A tryptophan on a loop marks one end of this binding site on KH homology domain-containing protein 1B, from Murinae. The surface runs from there across several strands to a helical patch and two more tryptophans. Our binder is a two-helix miniprotein of 66 residues.

The target: MSDLRRKGWWNVPDYFYSPLVFDMEEDQEDYIFGPDDEYLHTLEVHSNTLIQLERWFSPTGQTRVTVVGPLKARLWVMDMIRKVGSKNTLDKIKGKLMLLHIRSHPLTDQDLQIHLISGSSCWFPD

The starting design: MEEIIKLILEFARGQTGTLERAYDMKEEYGMSDEEYANFLSYVLEMQAKEAIEFIKVVIEKLKELQ

Modelled complex:
């Protein structure tokens, strides 16, 4: 039997007890997750995370994001969201490429490894 | 008051959506009933913590009306 589901991340209690919590601009929500969050499930499944979005926590103009799941996956998701919303043009382009990738493909260990090395621009399939 | 009603509805929709996606994950990942029960218990615990914080927000907004 091969392990096709990243070893059952959904049953690891520590992934839920130490969530990654950060804010994003509310006006980026439709772009990243789609209207009415239609892409949210795909992003969660492809990243092996659960993502909760809360507008009622944050002051004006921001949405609080809570991500649970394996650490490398949580960090990848946060980096993608922050880059998509970045004022830096190169970071914004990288974030949008990360978004296109995860909408279409499950993240691989290689995808997560390349991100953690940093400085590399090889975040998407060839 | 209308603002508070909208917040309550938005919170409820968000919590319901999370439970629907958790069930979709059960199907996507082929979780056993035991795996799903454990997963759901973690999700519900997270939701309970969020509900406590939401109630505090509602209480503060109600105090502002009086």
């Amino acid at each position: 039997m091969s392990d096709l589901r990243r070893k059952g991340w959904w049953n690891v209690p520590d992934y839920f007890y130490s969530p990654l919590v950060f804010d994003m601009e509310e006006d980026q929500e439709d772009y990243i997750f789609g209207p009415d969050d239609e892409y949210l499930h795909t992003l969660e499944v492809h990243s092996n995370t659960l993502i909760q979005l809360e507008r009622w926590f944050s002051p004006t103009g921001q949405t609080r994001v809570t991500v649970v799941g394996p650490l490398k996956a949580r960090l990848w998701v946060m980096d993608m969201i922050r880059k998509v919303g970045s004022k830096n043009t190169l970071d914004k382009i990288k974030g949008k490429l990360m978004l296109l990738h995860i909408r279409s493909h499950p993240l691989t260990d290689q995808d997560l490894q390349i991100h953690l090395i940093s400085g590399s621009s090889c975040w998407f399939p060839d | 008051m209308e603002e508070i009603i909208k917040l309550i509805l938005e919170f409820a929709r968000g919590q319901t959506g999370t439970l629907e996606r958790a069930y979709d994950m059960k199907e996507e990942y082929g979780m056993s009933d035991e795996e799903y029960a454990n997963f759901l218990s973690y999700v519900l615990e997270m939701q309970a913590k969020e509900a406590i914080e939401f109630i505090k927000v509602v209480i503060e907004k109600l105090k502002e009306l009086q």

At the outset, the binder's Leu7, Phe11, Phe54 and Val57 surround that first tryptophan, the target's Trp56. Toward the far end, the binder's Arg21 forms a salt bridge with the target's Glu44, and its Tyr29 leans on the target's Trp9 and Trp10. Every structure and binding change here comes from a computer model, with nothing measured in the lab. Each variant is built on the best design so far and compared with it.

If R21Y+Y29G is made, binding is likely to be far poorer. The model cannot place the binder reliably. Tyrosine lacks the charge that paired Arg21 with the target's Glu44, and glycine has no side chain to hydrogen-bond with the target's Trp9 and Asn48. Either loss could be responsible.

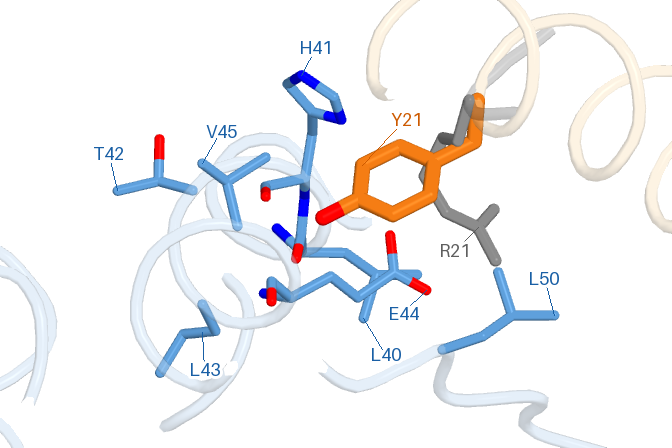
R21Y, laid onto the earlier design's pose near the target's Leu40, His41 and Glu44, with the old side chain gray, the new one orange and target residues blue. Throughout, dashed lines are the polar contacts of just the one model drawn; the discussion ignores those that don't recur across predictions.

Engineered into the starting design, R21T+Y42F is predicted to loosen binding sharply. Again no dependable pose emerges. Threonine is too short and neutral to stand in for arginine, while phenylalanine keeps the ring that lay against the target's Asn11, Pro13 and Phe16. Arg21 is the likelier culprit, though neither swap is tested alone.

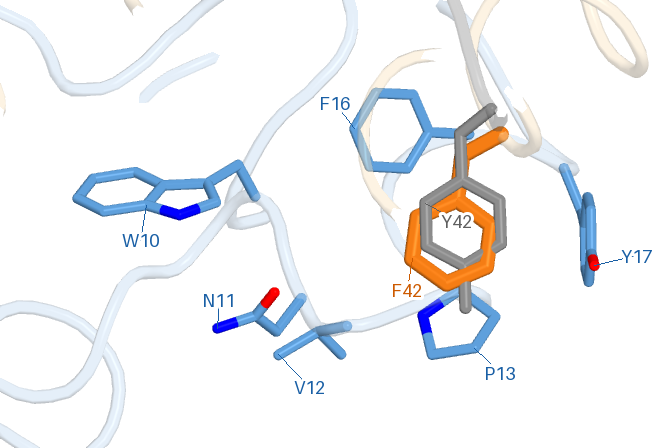
Y42F beside the target's Asn11, Pro13 and Phe16.

Predicted binding after R21Y+Y42A: greatly reduced. The binder gives up both its salt bridge to the target's Glu44 and its ring beside the target's Pro13 and Phe16. Its placement is too uncertain to read new contacts from.

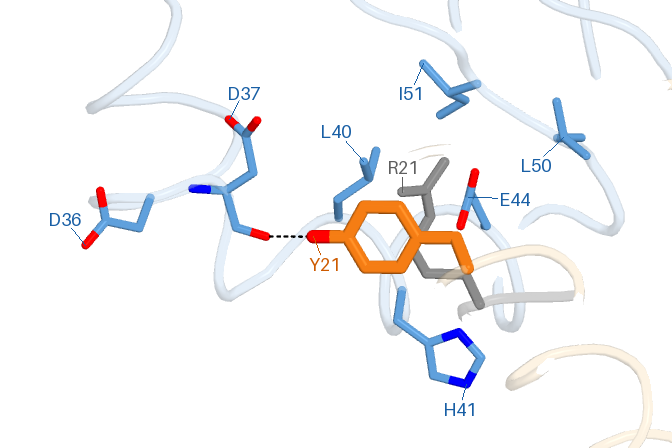
R21Y with the target's Leu40, His41, Glu44 and Ile51.

With Y29F+M31K, binding is likely to be far poorer, and the pose is unresolved. Phenylalanine lacks the hydroxyl Tyr29 offered the target's Trp9 and Asn48, and lysine puts a charge where Met31 touched the target's Trp10. Both plausibly disturb the same aromatic corner.

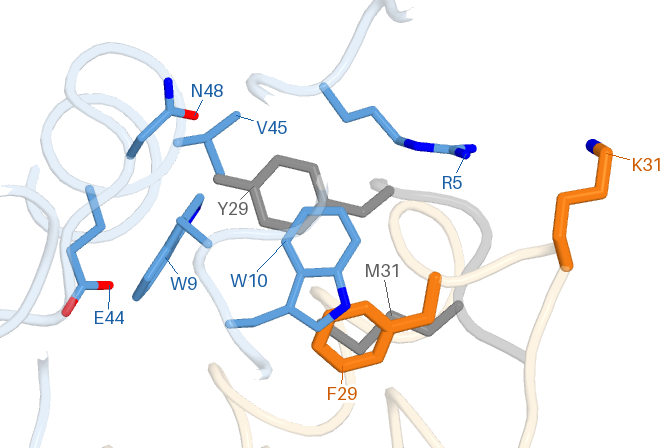
Y29F+M31K, laid onto the earlier design's pose near the target's Trp9, Trp10 and Asn48.

The T18Y+M31R pair also loosens modelled binding drastically, leaving no trustworthy pose. A bulky ring replaces the threonine that met the target's Leu50 and Gln52, and position 31 again becomes charged. Crowding, the charge or both may be to blame.

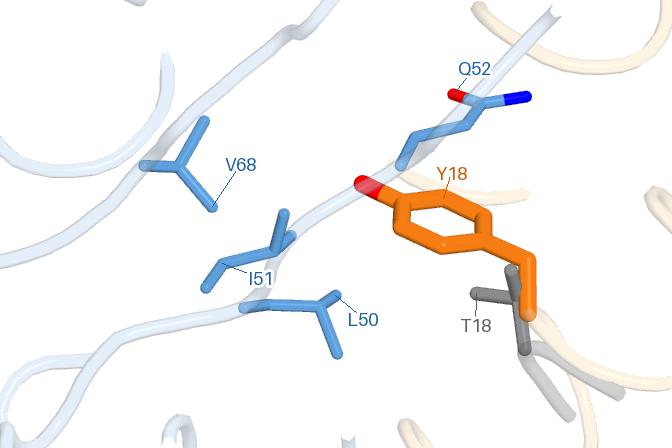
T18Y beside the target's Leu50 and Gln52.

Predicted binding after M31F+E50Y: reduced. The binder's Phe31 still touches the target's Trp10, and its Tyr50 reaches the target's Gln52 and Thr66, hydrogen-bonding to the latter. However, the binder's Tyr29 and Glu35 lose hydrogen bonds to the target's Trp9 and Asn11, which may outweigh the gains.

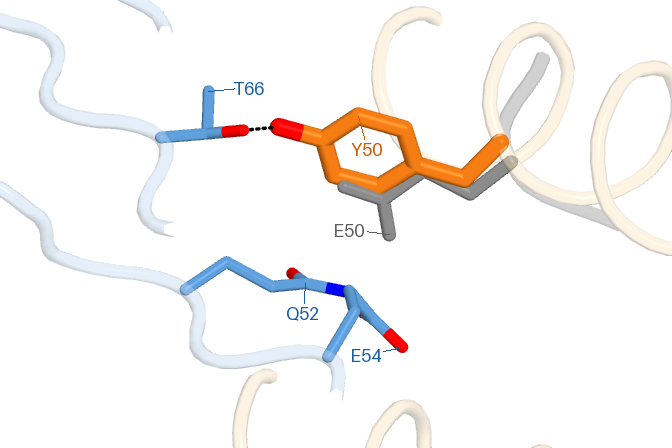
E50Y with the target's Gln52, Glu54 and Thr66.

If N38E+E50S is made, binding is likely to be better. The binder's Glu50 sat close to the target's Glu54, negative against negative. Serine removes that repulsion and hydrogen-bonds to both Glu54 and Gln52. The binder's Glu38 also meets the target's Asn11 more fully than asparagine did, so the credit cannot be divided. Although Thr18 loses hold of the target's Leu50 and Gln52, this becomes the best design so far, and both swaps carry forward.

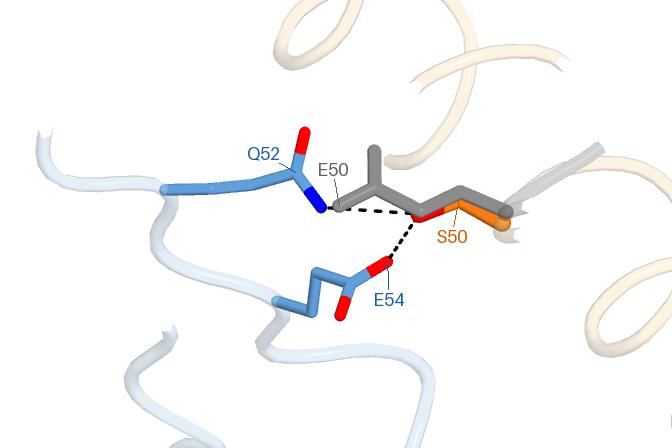
E50S beside the target's Gln52 and Glu54.

Engineered into that design, V57F is expected to leave binding about level. The binder's valine touched the target's Trp56, whereas the new ring rests on the target's Phe57. That looks like an even trade of hydrophobic contacts, and valine stays.

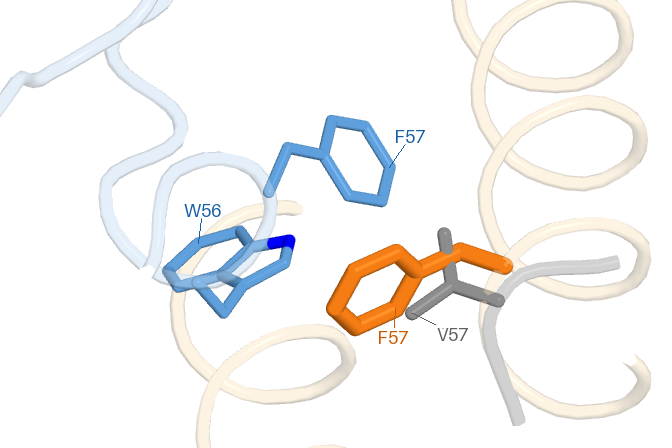
V57F near the target's Trp56 and Phe57.

Predicted binding after L7N+R21M: reduced. The binder's Asn7 stays against the target's Trp56 and adds a hydrogen bond to the backbone of its Phe57. Met21, though, keeps only the target's Leu40, giving up His41, the Glu44 salt bridge and a hydrogen bond to the Ile51 backbone. The binder's Ser50 loses its hydrogen bonds too. Every variant without Arg21 has fallen behind, although each carries a second swap.

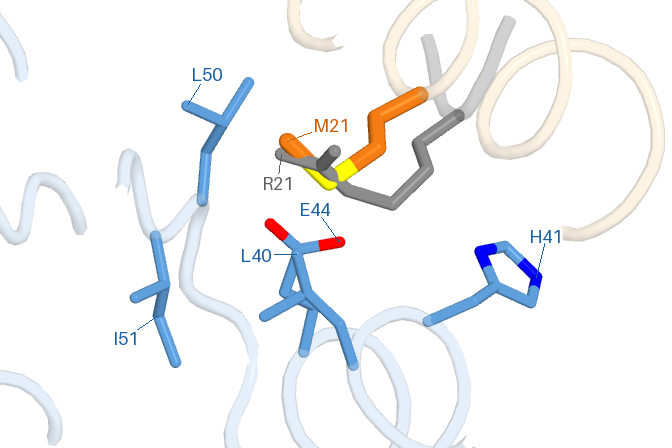
R21M with the target's Leu40, His41, Glu44 and Ile51.

With E10L+R13K, binding is likely to be better. The binder's Glu10 touched only the target's Arg55, while leucine reaches Trp56 as well. The binder's Arg13 sat near that same positive Arg55, whereas lysine lies toward the target's acidic Asp36, just grazing it. Added hydrophobic contact and eased repulsion could both help. This is now the best design so far.

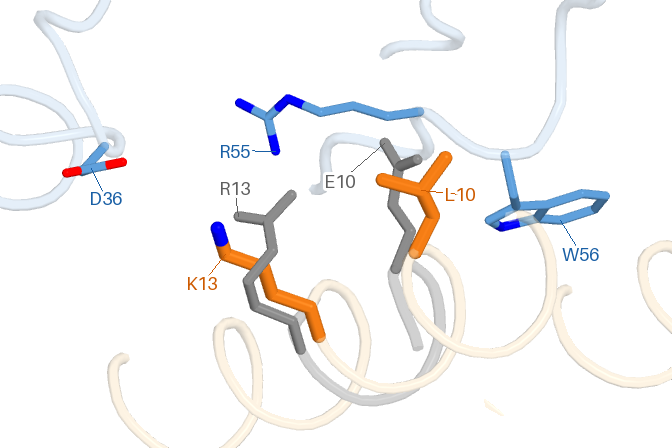
E10L+R13K near the target's Asp36, Arg55 and Trp56.

Adding T18L+F39L preserves binding in the model. Leu18 settles against the target's Leu50 and Gln52, which threonine only brushed. The smaller Leu39 keeps the target's Phe16 but lets go of Trp10. Gain and loss may cancel, and neither swap is kept.

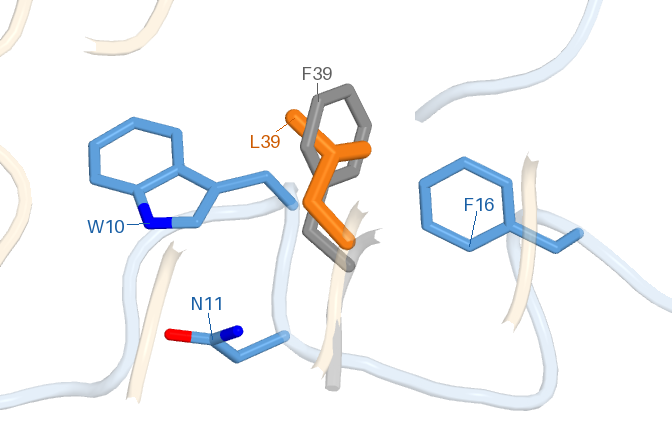
F39L beside the target's Trp10, Asn11 and Phe16.

Predicted binding after S50T+E53P: about unchanged. Threonine keeps serine's hydrogen bond to the target's Glu54, restores one to Gln52 and touches Thr66. Proline sits closer to the target's Trp56 than glutamate did, but it tends to strain helices, which might offset the extra contacts. The pair is left behind.

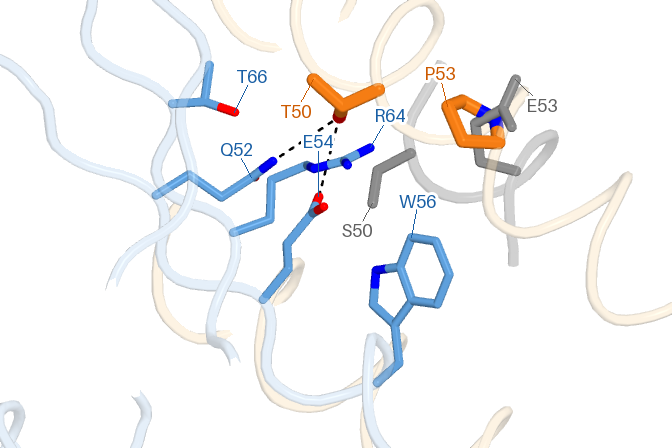
S50T+E53P with the target's Gln52, Glu54, Trp56 and Thr66.

If V43Q+F54W is made, binding is likely to be far poorer. Both new side chains gain contacts: Gln43 with the target's Leu50, and Trp54 with the target's Phe57 and Arg55 backbone. Yet the binder's Phe11 comes off the target's Trp56, and its Met46 off Gln52. The larger ring may upset the cluster around Trp56, or the polar glutamine may disturb the binder's own packing.

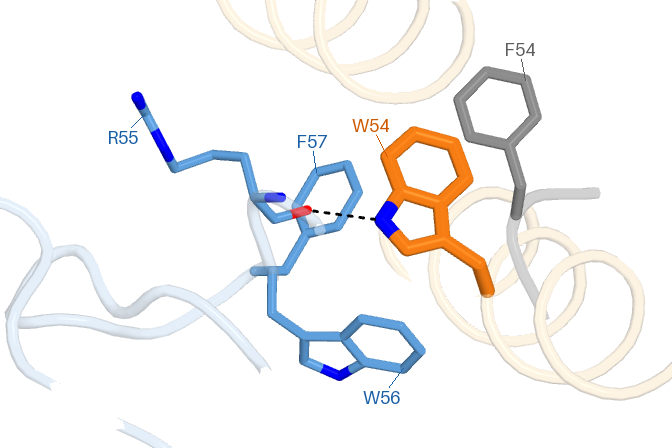
F54W beside the target's Arg55, Trp56 and Phe57.

Engineered into the best design so far, M46L is predicted to preserve binding. Methionine spans the target's Leu50, Gln52 and Val68, while leucine reaches only Val68. A shorter hydrophobic side chain seems to suffice, but it brings no advantage, so Met46 remains.

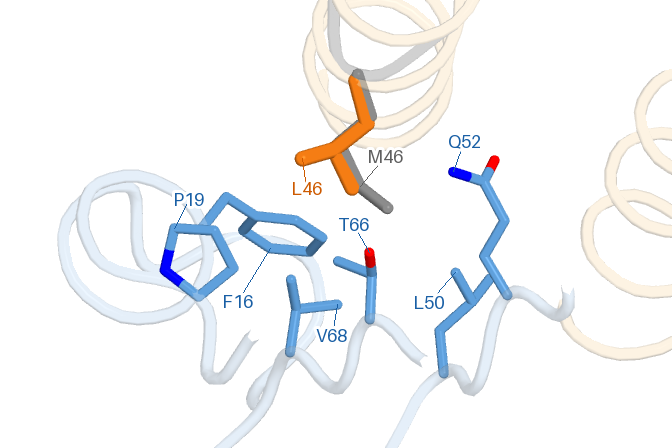
M46L with the target's Leu50, Gln52 and Val68.

Predicted binding after E28H+Y42M: about unchanged. Histidine takes over glutamate's contact with the target's Val45, and methionine covers the target's Asn11, Pro13 and Phe16 as tyrosine did. Position 42 apparently can do without a ring. Neither swap carries forward.

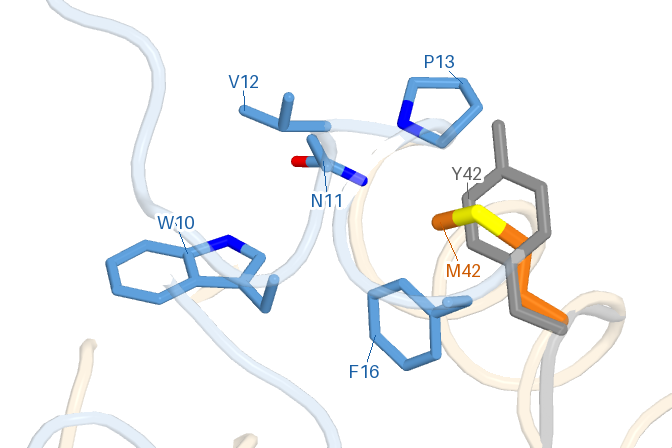
Y42M against the target's Asn11, Pro13 and Phe16.

With T18Q, binding is likely to be better. Glutamine skims the target's Leu50 and Gln52 just as lightly as threonine, so its own contacts do not explain the gain. Elsewhere, the binder's Phe39 reaches the target's Leu50, its Tyr42 touches the target's Tyr17, and its Glu45 hydrogen-bonds to that tyrosine. Arg21 loses its hydrogen bond to the target's Ile51 backbone. The binder may be seating itself a little differently, and this becomes the best design so far.

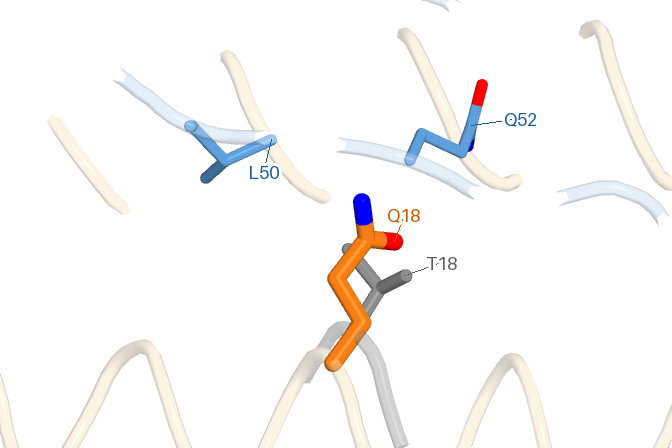
T18Q near the target's Leu50 and Gln52.

Introducing S50Q loosens modelled binding dramatically. Glutamine hydrogen-bonds to the target's Gln52 but gives up serine's bond to Glu54. The binder's Glu45 also parts from the target's Tyr17, and its Met46 from Leu50. Since this is a lone swap, it is good evidence that position 50 is sensitive, perhaps because a longer side chain nudges the second helix out of place.

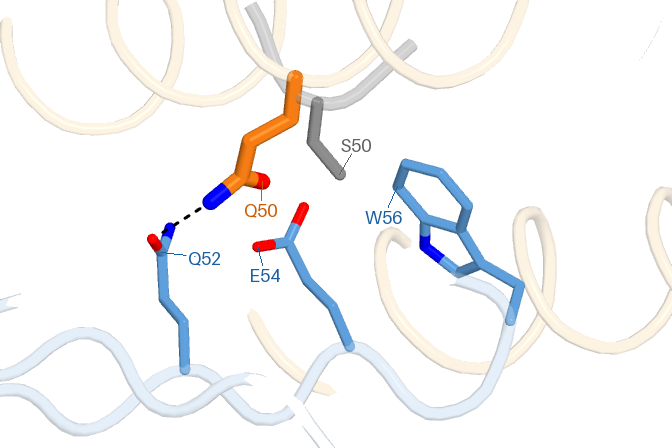
S50Q with the target's Gln52, Glu54 and Trp56.

Predicted binding after M25V+E53G: reduced. Methionine stretched across the target's Trp9, Glu44 and Leu50, whereas valine merely grazes His41. Glycine gives up most of the contact with the target's Trp56, and the binder's Tyr29 loses its hydrogen bond to Trp9. Both swaps shorten side chains and suit helices less well, so either could contribute.

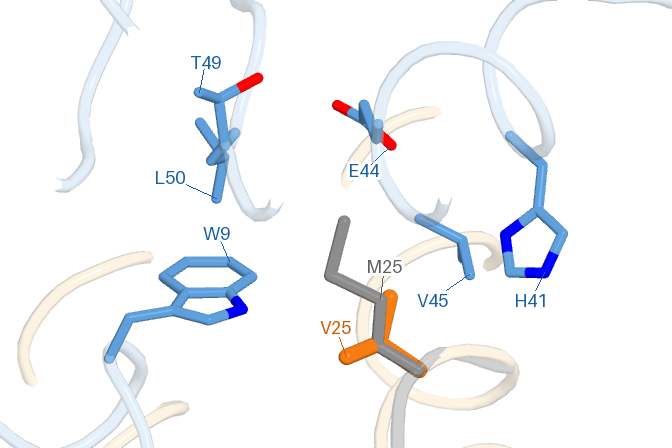
M25V near the target's Trp9, His41, Glu44 and Leu50.

If D24Q+S50K is made, binding is likely to be poorer. The new contacts look attractive: Gln24 hydrogen-bonds to the target's His41, which aspartate hardly reached, and Lys50 forms a salt bridge with the target's Glu54 and a hydrogen bond to Thr66. But the binder's Leu10 leaves the target's Arg55, and its Glu45 loses packing against Tyr17. A long side chain at position 50 may cost more than its charge earns.

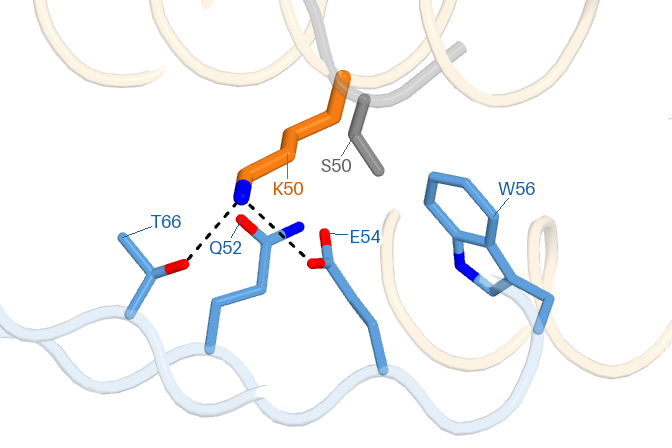
S50K with the target's Gln52, Glu54 and Thr66.

The best design overall carries E10L+R13K+T18Q+N38E+E50S. It is predicted to bind far better than the start, with a confidently modelled interface.

The final design: MEEIIKLILLFAKGQTGQLERAYDMKEEYGMSDEEYAEFLSYVLEMQAKSAIEFIKVVIEKLKELQ

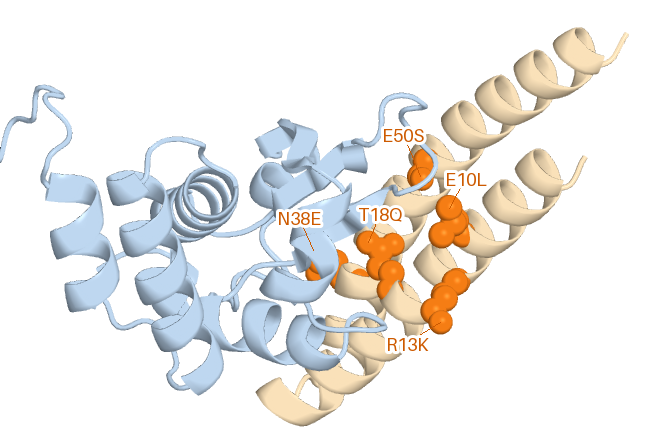
The final complex, with the target pale blue, the binder pale orange and the side chains that differ from the start as orange spheres.

So what does this target want? The predictions favor hydrophobic cover at both ends of the site. The binder's Leu7, Phe11, Phe54 and Val57 enclose the target's Trp56, with Leu10 against Arg55. At the other end, Met25, Tyr29, Met31 and Phe39 meet the target's Trp9 and Trp10, and Tyr29 adds hydrogen bonds. Binder positions 42 and 46 take sizeable hydrophobic side chains, with some freedom of shape.

Between those ends, the predictions favor matched polar groups: Arg21 opposite the target's Glu44, Lys13 in a salt bridge with its Asp36, and a small hydroxyl side chain, serine or threonine, at position 50 beside its Glu54. Glutamine at position 18 helps, apparently indirectly.

They argue against an acid or a long side chain at position 50. On the weaker evidence of paired swaps, they also discourage replacing Arg21 or Tyr29, shortening Met25, putting a positive charge at position 31 or enlarging Phe54. A new contact is worth little in these models if it comes at the expense of established ones.